Researcher: The target is a HicB-like antitoxin domain-containing protein, with this sequence: MYRFLIVIEKAETNYAAYSPDLPGCVATGKTREEAEEQMHEAIAFHIEGMKEDGLPIPQACSSASWVLV

The starting design is a 94-residue minibinder: SRKKEIVLQHFREYMRLLRKPLERLLREYGADELLRLAEELARDMDRMSHEEKVRALKRMAELAKELVEKAGPGDGRANQFYMFVSAIYDIMRQ

How does it sit on the target?

Modeller: Every structure and binding outcome here is predicted from a modelled interface, not measured. The binder uses helices 1 and 4. Along helix 1, Arg2 and Lys3 meet target Glu9, the middle turns cover target Tyr18 and the Pro23–Gly24 loop, and Arg24 reaches target Asp53. Helix 4 lies against target Phe45 and the stretch from Gly24 to Thr28. The binder's terminal Gln94 hydrogen-bonds to the target's Glu12–Asn14 loop.

Researcher: Taking that design as the reference, what is the expected outcome of R24F?

Modeller: Binding is likely to be greatly impaired. Binder Arg24, on helix 1, forms a salt bridge with target Asp53. Phenylalanine has no charge to offer that carboxylate, which may be why the variant has no reliable pose.

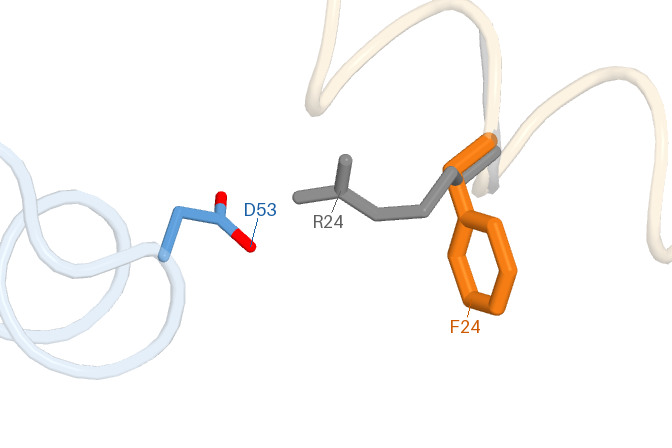
R24F beside target Asp53, with the old side chain gray, the new one orange and target residues blue. In every panel, a dashed line is a polar contact in that particular model; the description keeps to bonds found in a majority of the models.

Researcher: How does Y14L alter recognition of the target?

Modeller: Predicted recognition worsens sharply. Binder Tyr14, on helix 1, rests against target Gly24. Glycine leaves its backbone exposed to a flat ring, and the shorter, branched leucine probably covers it poorly. No convincing complex emerges.

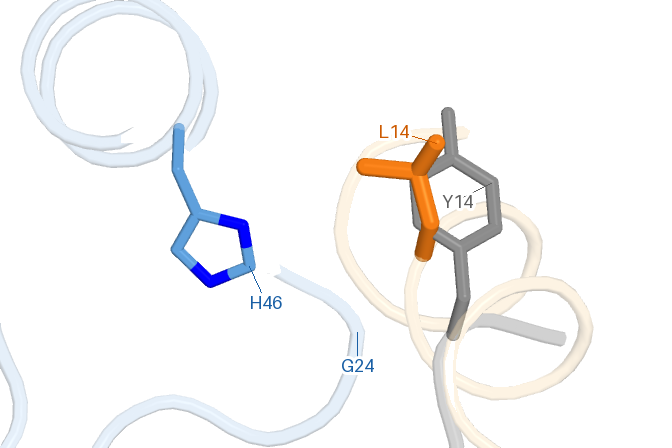
Y14L with target Gly24 and His46.

Researcher: Should Q94N count as an upgrade or a downgrade?

Modeller: A large predicted downgrade, with the binder's placement uncertain. Binder Gln94 hydrogen-bonds to the backbone of target Glu12 and Thr13, and also to the side chains of Thr13 and Asn14. Asparagine keeps the amide but is one carbon shorter, so reach may matter.

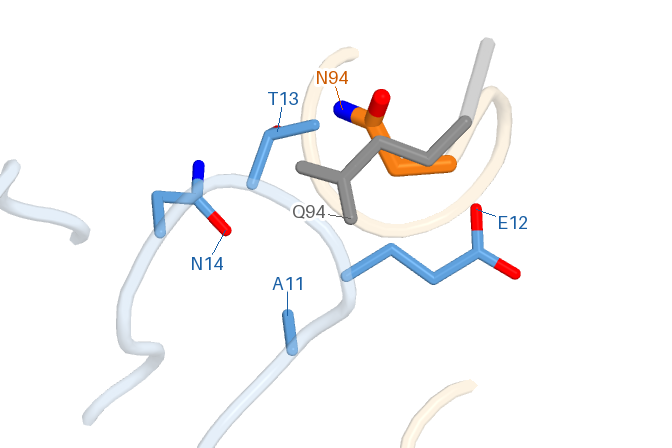
Q94N with target Ala11, Glu12, Thr13 and Asn14.

Researcher: If the reference acquires D90N, which way does binding move?

Modeller: Far downward, most likely. Binder Asp90, on helix 4, only grazes target Asn14 and Thr28. Asparagine preserves its size and removes its charge, but such light contacts don't explain why the variant lacks a dependable pose.

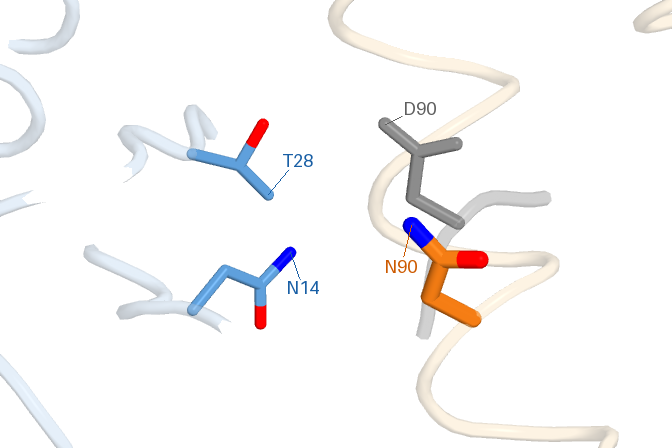
D90N with target Asn14 and Thr28.

Researcher: What's the likely effect of E13R?

Modeller: Likely a large loss in binding. Binder Glu13, on helix 1, lies against target Pro23. Arginine is longer and oppositely charged, and might fit that spot badly, though there is no trustworthy pose to confirm it.

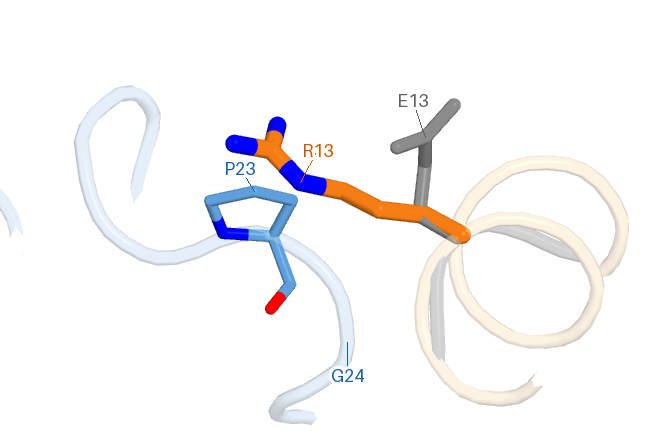
E13R laid onto the reference pose, with target Pro23 and Gly24.

Researcher: Does E13G leave binding better or worse?

Modeller: Much worse in the prediction, again without a settled pose. Glycine removes the side chain that meets target Pro23 and tends to loosen helices. Together with the arginine result, this suggests that glutamate's size or charge suits the position.

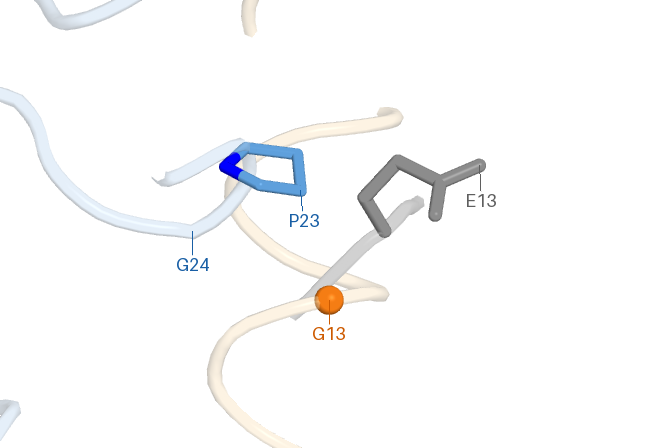
E13G with target Pro23 and Gly24.

Researcher: What outcome is expected for L18I?

Modeller: Binding is likely to be severely impaired. Binder Leu18, on helix 1, just brushes target His46, Met50 and Leu55, which hardly explains the result. Isoleucine branches next to the backbone and could disturb the helix, but the variant cannot be placed reliably.

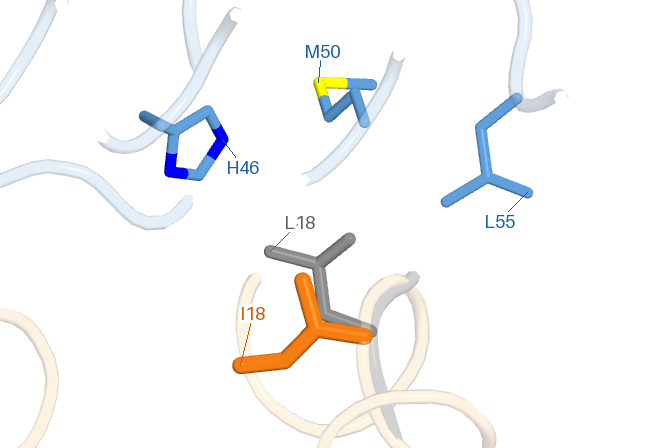
L18I laid onto the reference pose, with target His46, Met50 and Leu55.

Researcher: What does Q94T do to recognition?

Modeller: Modelled recognition becomes far poorer, and no clear binding mode appears. Threonine can hydrogen-bond, but its short side chain probably cannot span the target's Glu12–Asn14 loop as binder Gln94 does.

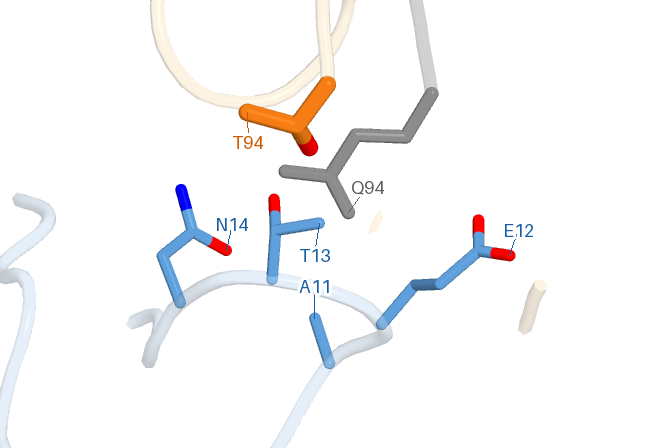
Q94T with target Ala11, Glu12, Thr13 and Asn14.

Researcher: Is L18S a step up or down from the reference?

Modeller: A long step down, as predicted from an uncertain complex. Serine puts a small polar group where binder Leu18 skirts target Met50 and Leu55. Since isoleucine also fares badly, leucine's shape and preference for helices may matter beyond simple hydrophobicity.

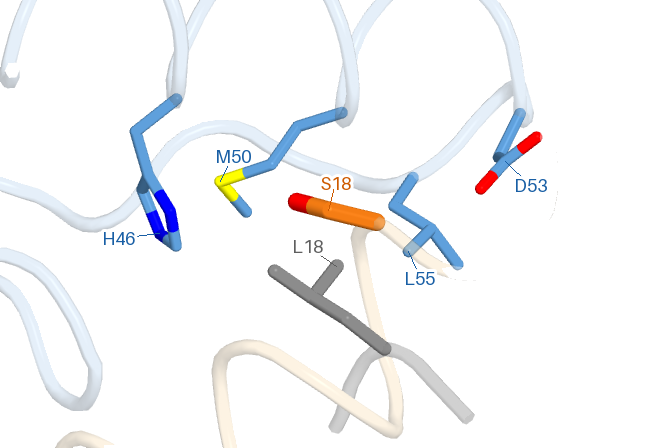
L18S with target His46, Met50, Asp53 and Leu55.

Researcher: Which way would binding move with F84M?

Modeller: Far upward, most likely, and this variant becomes the reference. Binder Phe84, on helix 4, contacts target Gly24, Cys25 and Val26, whereas Met84 keeps only Gly24. Elsewhere, binder Gly76 gains a backbone hydrogen bond to target Glu52, and binder Arg77 settles against target Gly49.

There are costs: binder Asp75 approaches the like-charged target Glu52, binder His10 leaves target Pro23, and binder Arg24 loses its salt bridge. A plausible reading is that replacing a rigid ring with a flexible chain lets helix 4 seat better overall.

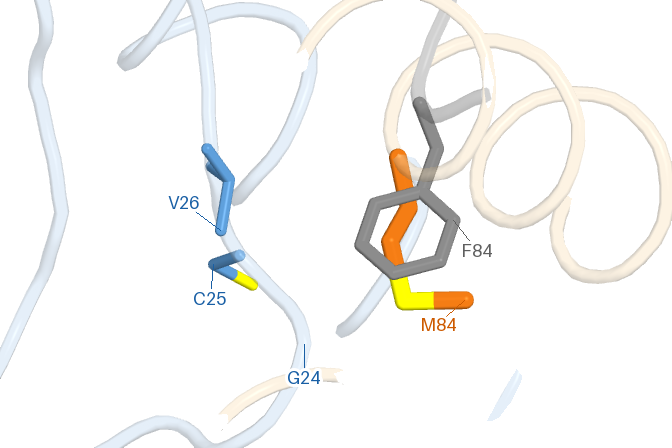
F84M with target Gly24, Cys25 and Val26.

Researcher: With Met84 carried forward, what's the likely effect of H10R?

Modeller: Likely a heavy loss in binding. Binder His10, on helix 1, sits against target Tyr18 and Val26 while hydrogen-bonding to the backbone of target Gly24. The compact ring does both jobs, which a long arginine probably cannot. The variant's pose is unresolved.

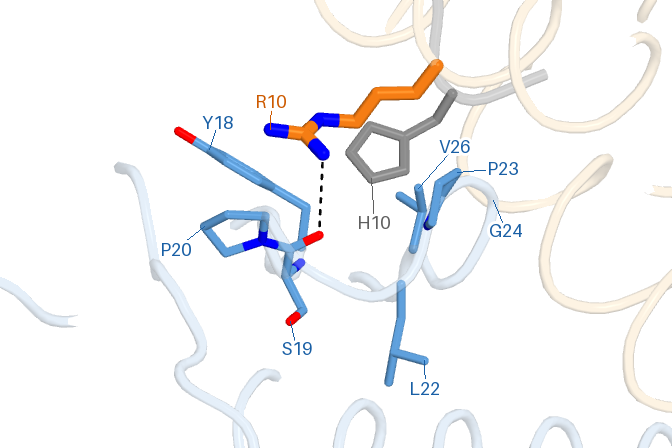
H10R with target residues including Tyr18, Pro23, Gly24 and Val26.

Researcher: Is binding better or worse with D90Y?

Modeller: It is predicted to be far worse, with no credible pose. In the current reference, binder Asp90 hydrogen-bonds to target Asn14 and Thr28 and nestles against the latter. Tyrosine is probably too bulky, and the earlier asparagine result hints that the carboxylate itself matters.

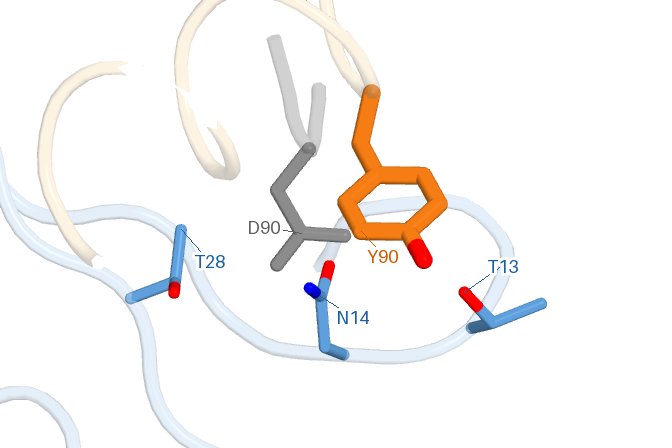
D90Y with target Thr13, Asn14 and Thr28.

Researcher: How is P21N expected to compare with the reference?

Modeller: Binding is likely to be strongly impaired. Binder Pro21, on helix 1, touches target Asp53, while Asn21 instead hydrogen-bonds to target Glu52. Binder Gly76 loses its own bond to that glutamate, and binder Asn79 and Met83 come away from target Phe45 and Glu41, respectively. The new bond seems to come at the expense of helix 4.

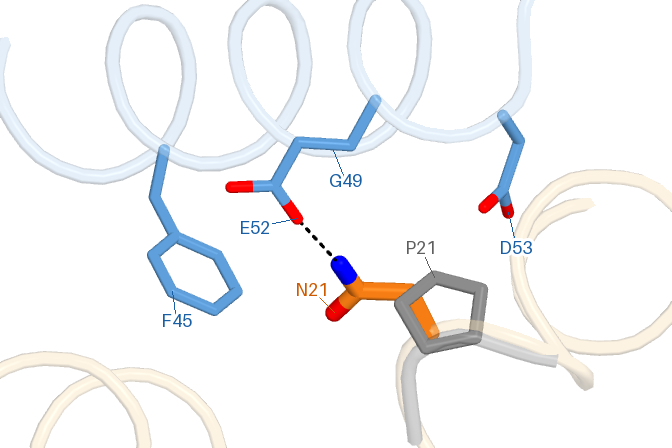
P21N with the old binder laid onto the new pose, showing target Phe45, Gly49, Glu52 and Asp53.

Researcher: How does A87F change recognition?

Modeller: Predicted recognition deteriorates greatly. Binder Ala87, on helix 4, fits against the target strand at Val26 and Ala27. A methyl group allows a close approach that a phenyl ring would probably block, and the variant finds no definite position.

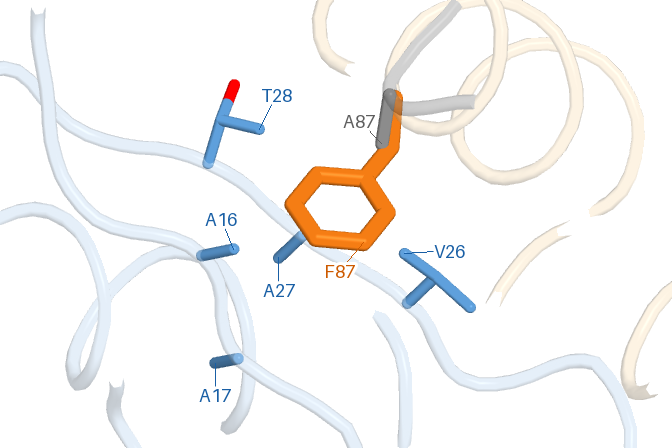
A87F laid onto the reference pose, with target Ala16, Ala17, Val26, Ala27 and Thr28.

Researcher: Would Q94I be an upgrade or a downgrade?

Modeller: A major downgrade in the model. In this reference, binder Gln94 contacts target Glu12 and hydrogen-bonds to its backbone and to target Asn14. Isoleucine's side chain cannot form such bonds, which may account for the doubtful pose.

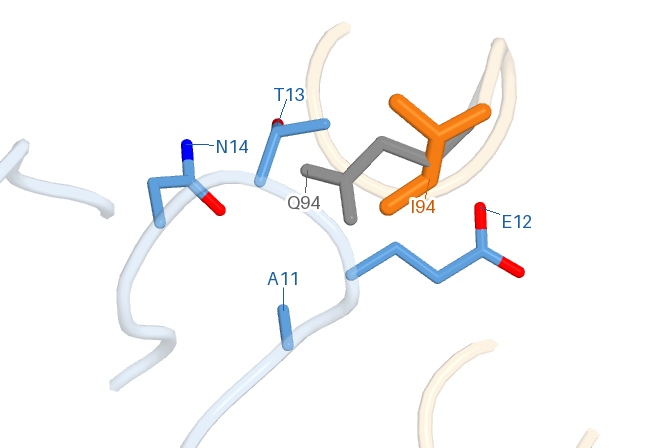
Q94I laid onto the reference pose, with target Ala11, Glu12, Thr13 and Asn14.

Researcher: Suppose the reference takes on P21R. Where does binding go?

Modeller: Steeply downward, most likely. Binder Arg21 lies against target Gly49, where proline meets target Asp53. Binder Arg24 regains its salt bridge to that aspartate, but binder Arg77 loses both its own bridge there and its contact with target Gly49. As with P21N, the bond from binder Gly76 to target Glu52 disappears, suggesting that proline helps the start of helix 4 stay seated.

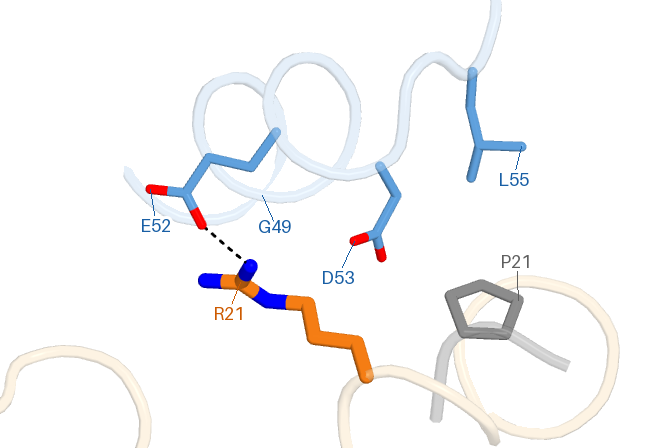
P21R with target Gly49, Glu52, Asp53 and Leu55.

Researcher: What effect is Q94L likely to have?

Modeller: Likely a large drop in binding, without a well-defined complex. Leucine is close to glutamine in size but cannot replace its side-chain hydrogen bonds to the target loop. With asparagine, threonine and isoleucine also disfavored, the position appears to need both length and polarity.

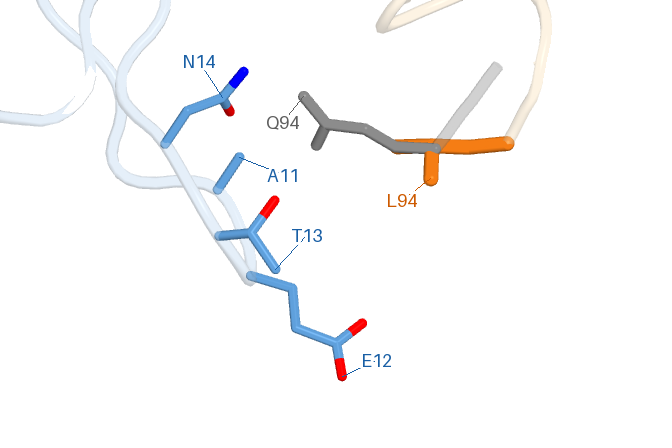
Q94L with target Ala11, Glu12, Thr13 and Asn14.

Researcher: Does K3L leave binding better or worse?

Modeller: Better, by prediction, and the mutation is kept. Binder Lys3, on helix 1, runs along target Glu9, Lys10 and Ala11, hydrogen-bonding to the Lys10 backbone. Leu3 gives up that bond and rests on target Ala11, Ala16 and Tyr18, a largely nonpolar patch that probably suits it better. Binder Ile88 also gains contact with target Val26, while binder His10 loses target Tyr18.

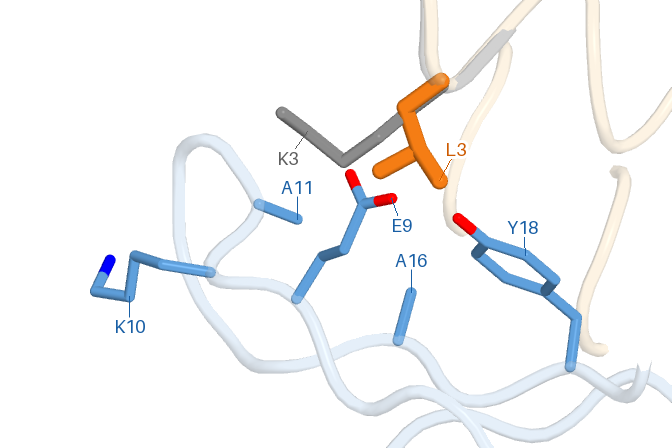
K3L with target Glu9, Lys10, Ala11, Ala16 and Tyr18.

Researcher: Which design is best overall?

Modeller: The K3L+F84M variant, which has a confidently modelled interface and is predicted to bind far better than the start: SRLKEIVLQHFREYMRLLRKPLERLLREYGADELLRLAEELARDMDRMSHEEKVRALKRMAELAKELVEKAGPGDGRANQFYMMVSAIYDIMRQ

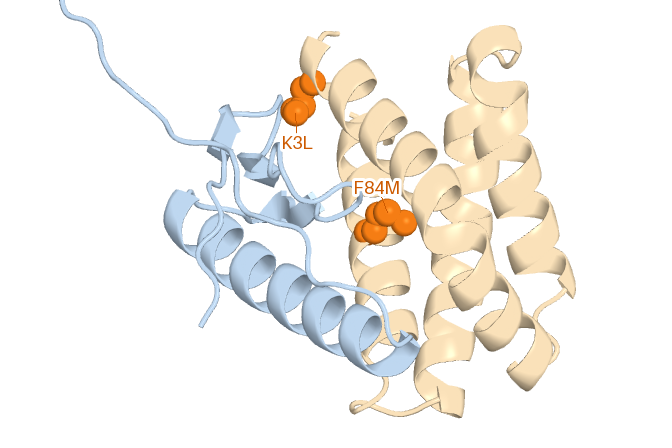
The whole final complex, with the target pale blue, the binder pale orange and the K3L+F84M side chains as orange spheres.

Researcher: What does this target want from a binder?

Modeller: On binder helix 1, the predictions favor leucine at position 3 for the target's Ala11, Ala16 and Tyr18 patch, and His10, Glu13 and Tyr14 around the target's Pro23–Gly24 loop. They also favor keeping binder Leu18 beside target Met50, and binder Pro21 and Arg24 at target Asp53, where the arginine's salt bridge is present in the final model.

On helix 4, they favor flexible methionine at 84, small alanine at 87, and aspartate at 90 for target Asn14 and Thr28, followed by a terminal glutamine long enough to reach the target's polar loop. Binder Gly76, Arg77, Asn79, Gln80 and Met83 engage the target helix, though no variant tests them directly.

The predictions argue against aromatic bulk at binder positions 84, 87 and 90, shorter or nonpolar side chains at 94, and new contacts at 21 that cost helix 4 its own. Even conservative mutations such as L18I, D90N and Q94N carry large predicted penalties.